Target, a Nudix hydrolase domain-containing protein from Planctomycetota: MNELSHRIKVFVFRMREARPDYLLLRGAQGLESFWGPVHGPVGFGEQLESAIQREVKDDVGIARPLDVIDLRMPARWVVGDEEIIEWAYGFRALDAGEQLELDGRWSAFRWAGFSEAYPALELENDRAAIARLHSLLGAA

Starting minibinder, 73 residues: PPPLTLEEAFMLLQRLESAGYEVRPATAAEAEAARRKLEEIPEGARPYFYRLRRDGRSEILVVLVLVRGARSQ

Predicted complex (target, then binder):
């Protein structure tokens, strides 16, 4: 019987000239040395909304969203003795930009429009999720 | 190959899926057969077995995952 654990992935975005601009992060080393969204575990007993705000604040220093969008794309994996459910969200940051404070797990960041962000994402599930977010934002 | 943390194993499986593999946990029989070929397991690691399938080929992947000393669980 596998233990169930929850994770989140969070696409931080801002609206520039009525177009979304997405935040991509690159891991410092190893298997995360590729472009992707904010992601991390949901703590024991932690609500998803709290985990989203905590993870974004911890990774990039943004404390509060203007809006949070559920992408309705849960994904399940079996890794070791755990079954992992990963939930996907959009997190709207201030349009004028925010001063980022990257956690040491990340070596780089960049803001990118969809045409640049989509092909830059390493994982197929990340590309699928950002495409769904982009569609939900009415930007097609 | 060196053992992975759980998060590293998670990233590995996702990268394999992105490369076009179907990835699932091995059945008990598949795992037992593959485990018999393992003679050395690093201290603090446990082997986990996955069936990989792509383009009509199929193989067993062994992933060594670091265990956080929770032997009572």

The site centered on the target's strand residues W77, V78, V79 and I84, bordered by charged residues including R7, D81, E82, E86 and E122. The binder's first helix lay across this surface, while its second strand met the target's G80–D81 loop. All structures and binding outcomes described here were computational predictions, and none was measured.

## Design 1: Y48L

Binder Y48, in the second strand, packed against target G80 and D81 and hydrogen-bonded to D81. Once Y48L was introduced, the protein was predicted to be a far weaker binder, and the starting sequence remained the working design. The variant could not be placed reliably on the target. Leucine lacks both the flat ring and the hydroxyl, and either loss may have loosened the hold on this loop.

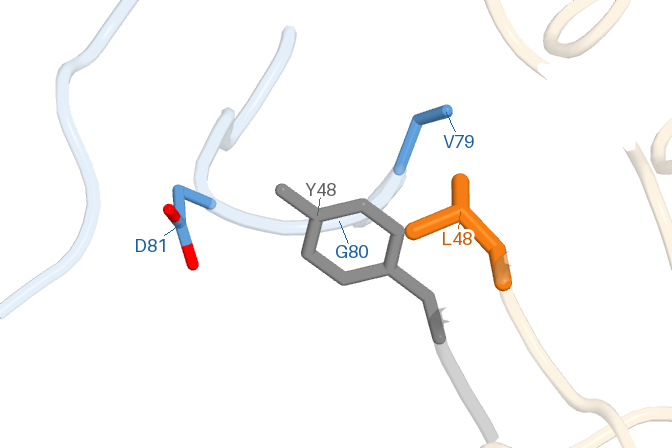
Y48L near target V79, G80 and D81, with the old side chain gray, the new one orange and target residues blue. Only one of the repeated predictions is pictured each time, with dashes for its possible hydrogen bonds; the description keeps to bonds found in a majority of the models.

## Design 2: L6F

Binder L6, early in the first helix, rested on target V79 and E82. L6F was predicted to stabilize the complex and was carried forward. Phenylalanine kept both contacts and reached target I84, suggesting that the larger ring covered more of the hydrophobic patch. Elsewhere, binder R68 gained a salt bridge to target E82, and binder F10 lost contact with target E86.

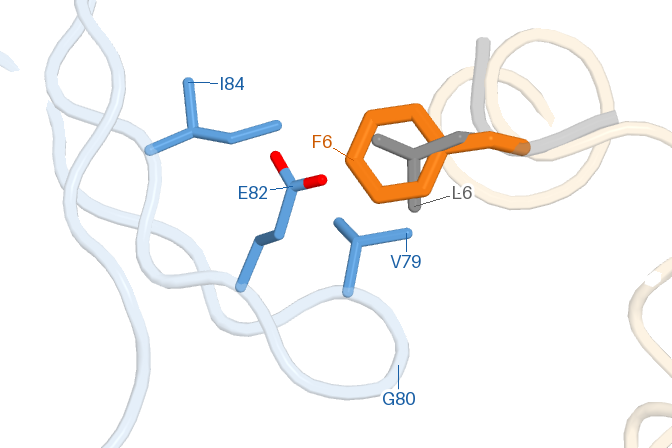
L6F beside target V79, G80, E82 and I84.

## Design 3: F6V/A9L/Y50L

In the first helix, F6 contacted target V79, E82 and I84, and A9 only grazed target V79. Binder Y50, in the second strand, hydrogen-bonded to the target backbone at V78 and G80. The F6V/A9L/Y50L variant showed greatly reduced predicted binding and was discarded. No dependable model of the complex emerged. Lost coverage at position 6, crowding at 9 and the missing hydroxyl at 50 were all possible causes.

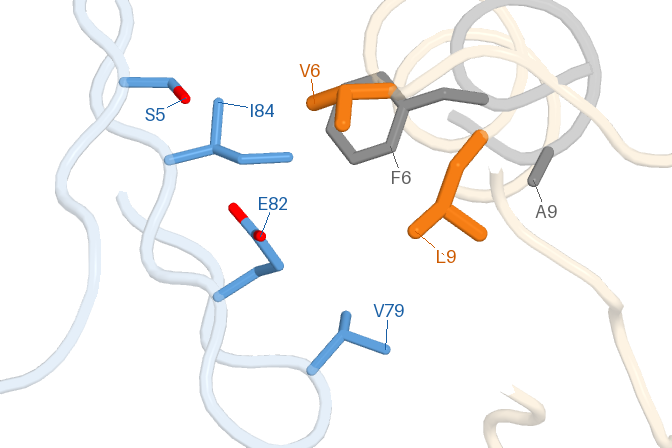
F6V and A9L with target S5, V79, E82 and I84.

## Design 4: E8M/F10V/R68N

Binder E8 lay against target L31, F10 against target R7, W77, V79 and I84, and loop residue R68 paired with target E82. The expected effect of E8M/F10V/R68N on affinity was strongly detrimental, so the working design stood. The binding geometry was uncertain. Valine was probably too small to span the surface under F10, although the other substitutions may have contributed.

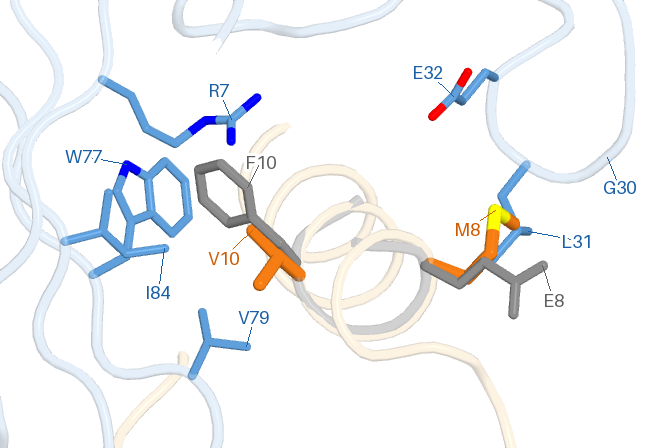
F10V and E8M, laid onto the earlier design's pose, near target R7, L31, W77, V79 and I84.

## Design 5: F6M/Q14V/Q73E

Binder F6 covered target V79, E82 and I84, helix residue Q14 touched target W77 and L123, and terminal Q73 had no persistent partner. With F6M/Q14V/Q73E, modelled binding became much weaker, and the set was rejected. V14 kept both contacts and E73 stayed free, but M6 no longer reached target I84, and binder R68 lost its salt bridge. Flexible methionine may have filled the patch less well than a ring, though it was not tested alone.

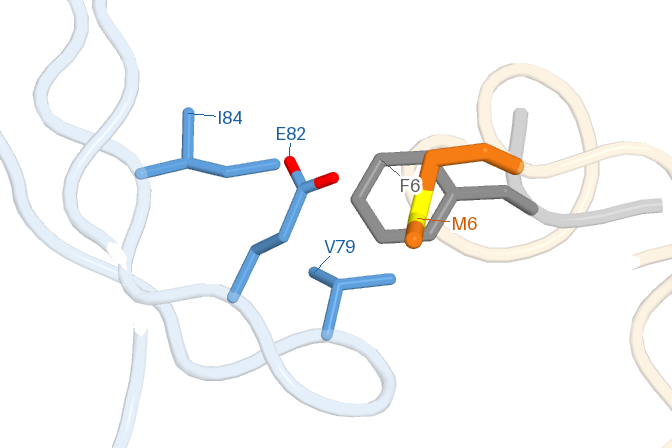
F6M beside target V79, E82 and I84.

## Design 6: E8Y/F10Y/Q73F

Binder E8 touched target L31, F10 sat on target R7, W77, V79 and I84, and Q73 made no lasting contact. E8Y/F10Y/Q73F was predicted to destabilize the complex severely and was not kept. Y8 contacted target E32 instead of L31, Y10 added a hydrogen bond to target E86, and F73 found no partner. Binder L13 also gained contact with target W77. These changes did not readily account for the decline.

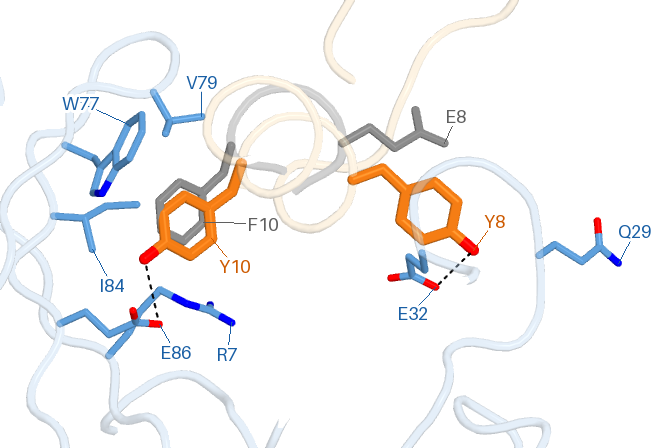
F10Y and E8Y among target R7, E32, W77, V79, I84 and E86.

## Design 7: F10Y

This design added only a hydroxyl to binder F10, whose ring contacted target R7, W77, V79 and I84. The F10Y variant showed sharply reduced computed binding, and phenylalanine was retained. Tyrosine preserved all four contacts and again hydrogen-bonded to target E86. Stripping water from the hydroxyl and carboxylate may have cost more than the bond returned. This substitution alone could therefore have explained the result of design 6.

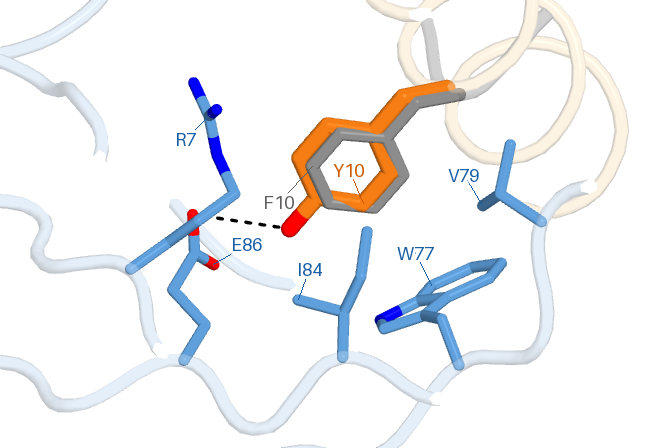
F10Y with target R7, W77, V79, I84 and E86.

## Design 8: E7W/F10L/R46A

Binder E7 formed a salt bridge with target R7, on which binder F10 also packed, and binder R46, in the second strand, paired with target D81. The predicted effect of E7W/F10L/R46A on affinity was detrimental, and the set was dropped. W7 packed against target R7, E32 and H39 and hydrogen-bonded to E32, while binder E17 gained a hydrogen bond to target W77. L10 kept target W77, V79 and I84 but lost R7, and A46 was disengaged. The gains apparently did not offset losing a ring and two salt bridges.

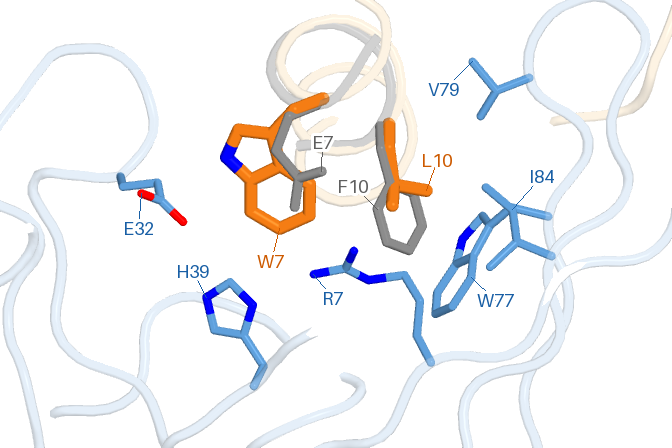
F10L and E7W near target R7, E32, H39, W77, V79 and I84.

## Design 9: F10W/E17N/E22R

Binder F10 lay on target R7, W77, V79 and I84, and E17, further along the helix, touched target W77. E22, in the first strand, had no stable partner. Once F10W/E17N/E22R was introduced, the protein was predicted to bind more tightly and became the working design.

W10 kept the four contacts and extended to target E86, N17 stayed on target W77, and R22 remained unpaired. Binder L13 gained target W77, and the binder's S72 backbone bonded to target E82 as R68 lost its salt bridge. The indole may have helped by adding broad packing surface where tyrosine had added only a polar tip, but the two charge changes could also have been responsible.

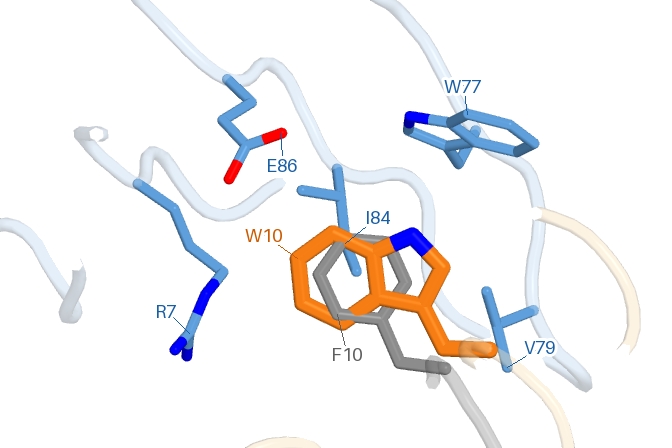
F10W against target R7, W77, V79, I84 and E86.

## Design 10: R15Y/R71K/S72T

Binder R15, in the first helix, formed a salt bridge with target E122. In the binder's tail, R71 paired with target E3, and S72 hydrogen-bonded to target R7 and, through its backbone, E82. R15Y/R71K/S72T was computed to destabilize the complex greatly and was set aside. Y15 packed on target F34, whereas K71 and T72 made no sustained contacts. Losing several peripheral polar links probably outweighed the new packing and a restored salt bridge between binder R68 and target E82.

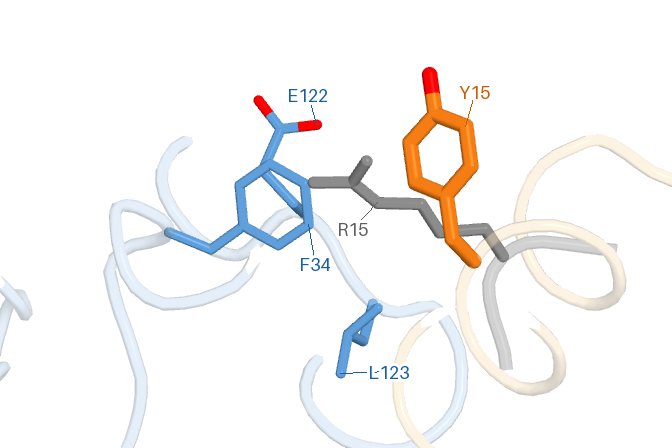
R15Y near target F34, E122 and L123.

## Design 11: L12A/V63P/R68K

Binder L12 in the first helix, V63 in the third strand and R68 in the tail all lacked persistent target contacts. The L12A/V63P/R68K variant showed improved predicted binding, and all three substitutions were adopted. None of the new residues engaged the target, but binder S72 gained a second hydrogen bond to target E82. An indirect adjustment of the fold or tail was possible, though the contacts pointed to no particular substitution.

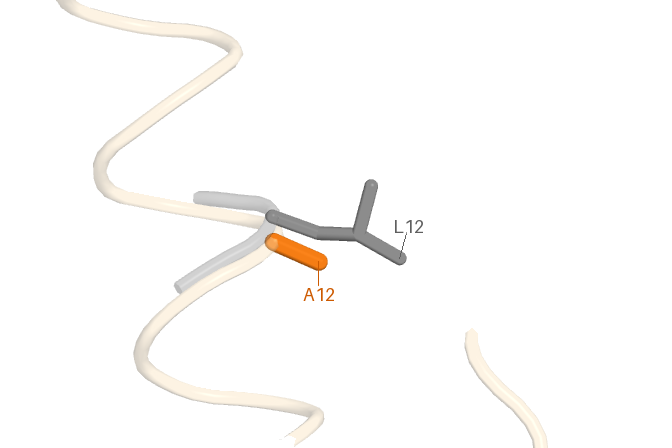
L12A, with no target residue close enough to be drawn.

## Design 12: A29E/G44D/L66I

Binder A29, in the second helix, and G44, in a loop, had no regular target partners, while L66, in the third strand, brushed target G80. The expected effect of A29E/G44D/L66I on affinity was highly detrimental, and the working design was unchanged. None of the new residues held the target, and the binder shifted. Binder W10 lost target E86, R71 lost target E3, and S72 lost its backbone bond to target E82. Added negative charge near an acidic site, or altered backbone preferences, may have caused the movement.

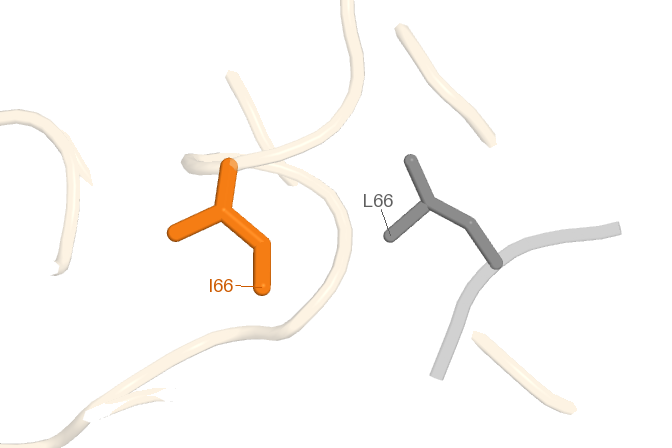
L66I, with the old binder laid onto the new pose and no target residue near enough to draw.

## Design 13: F6A/N17E/Y50F

Binder F6 packed on target V79, E82 and I84, N17 touched target W77, and Y50 bonded to the target backbone at V78 and G80. With F6A/N17E/Y50F, predicted binding became far weaker, and the variant was rejected. A6 touched only target E82, E17 stayed on target W77, and F50 disengaged. Binder P25 lost target V78 and S72 lost both bonds to target E82, although binder E7 regained its salt bridge to target R7. Removing a hydrophobic anchor and a backbone-binding hydroxyl together probably loosened the interface.

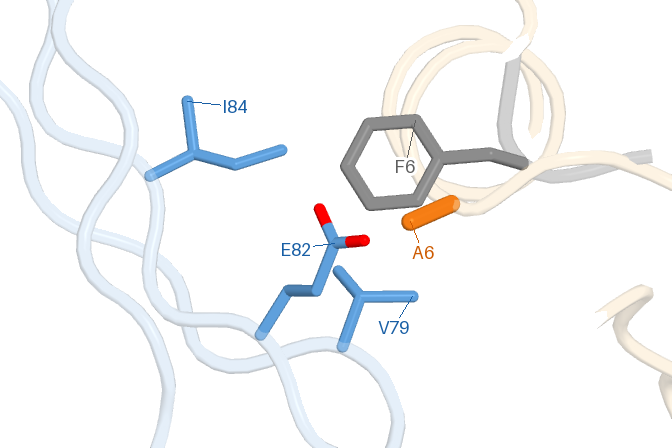
F6A beside target V79, E82 and I84.

## Design 14: S18Q/P25R/S72E

Binder S18, late in the first helix, hydrogen-bonded to the backbone of target E124. P25, in the first strand, rested on target V78, and S72 bonded to target E82. S18Q/P25R/S72E was predicted to destabilize the complex substantially and was discarded. The variant had no well-defined placement. All three replacements were longer and may have fitted poorly, and glutamate at 72 could have been repelled by target E82.

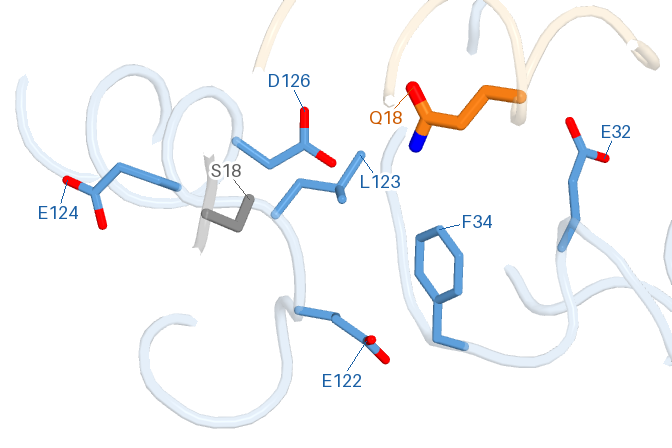
S18Q, laid onto the earlier design's pose, near target F34, E122, L123 and E124.

## Design 15: E8D

Binder E8, in the first helix, packed against target L31. The E8D variant showed greatly reduced modelled binding, so glutamate was kept. The binder moved, bringing D8 against target W77, while binder M11 lost target L31 and S72 lost one bond to target E82. Because charge was conserved, the shorter reach or poorer helix propensity of aspartate was the likelier cause.

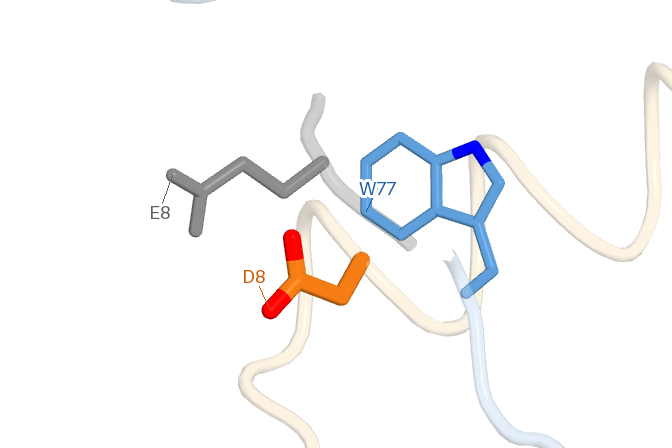
E8D and target W77, with the old binder laid onto the new pose.

## Design 16: F6N/E8L/L13V

Along the first helix, binder F6 contacted target V79, E82 and I84, E8 contacted target L31, and L13 contacted target W77. The predicted effect of F6N/E8L/L13V on affinity was strongly detrimental, and the set was not adopted. No reliable binding arrangement was found. Polar asparagine probably suited the hydrophobic patch poorly, and valine may have weakened the helix, but their effects could not be separated from that of E8L.

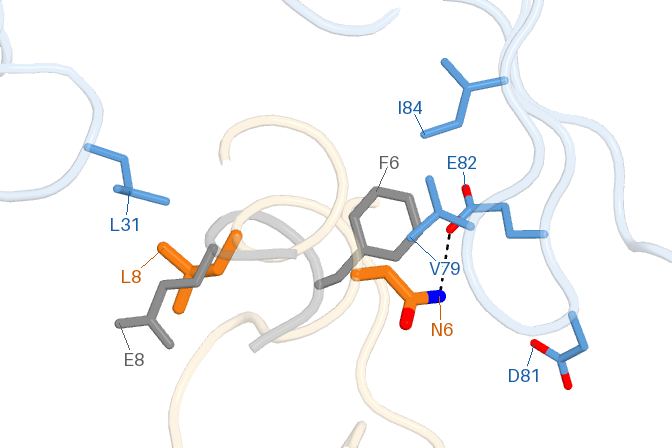
F6N and E8L with target L31, V79, D81, E82 and I84.

## Final design and target preferences

The best design overall was design 11, which carried L6F/F10W/L12A/E17N/E22R/V63P/R68K. It had a confidently modelled interface and was predicted to bind far better than the starting sequence.

Final sequence: PPPLTFEEAWMALQRLNSAGYRVRPATAAEAEAARRKLEEIPEGARPYFYRLRRDGRSEILVPLVLVKGARSQ

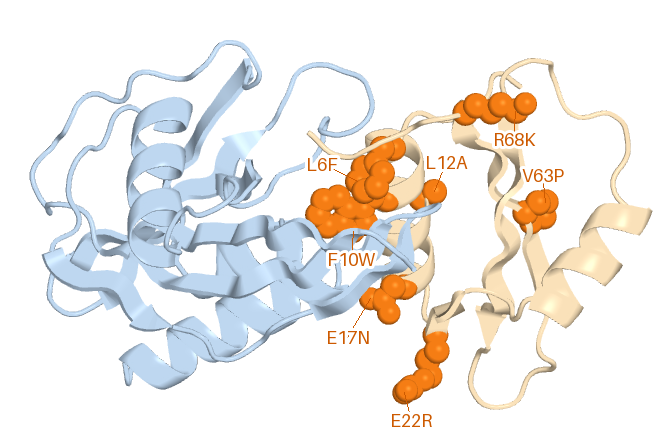
The final complex, with the target pale blue, the binder pale orange and side chains that differ from the start shown as orange spheres.

The predictions favored large aromatic side chains over the target's W77, V79 and I84: phenylalanine at binder position 6 and tryptophan at 10, the latter supported only in combination. Binder M11, L13, Q14 and N17 extended the packing across target L31, F34, W77 and L123, and P25 covered target V78. Single substitutions supported glutamate over aspartate at binder position 8 and tyrosine over leucine at 48.

Around this core, the favored models used binder Y48 to hydrogen-bond to target D81, Y50 and S18 to reach the target backbone, and S72 to hold target E82. Binder R15, R46 and R71 paired with target E122, D81 and E3, respectively. The predictions argued against tyrosine at 10, despite its extra hydrogen bond. On the weaker evidence of combined substitutions, they also disfavored smaller or nonaromatic residues at 6 and 10, removal of the peripheral arginines and hydroxyls, and added negative charge near this largely acidic rim.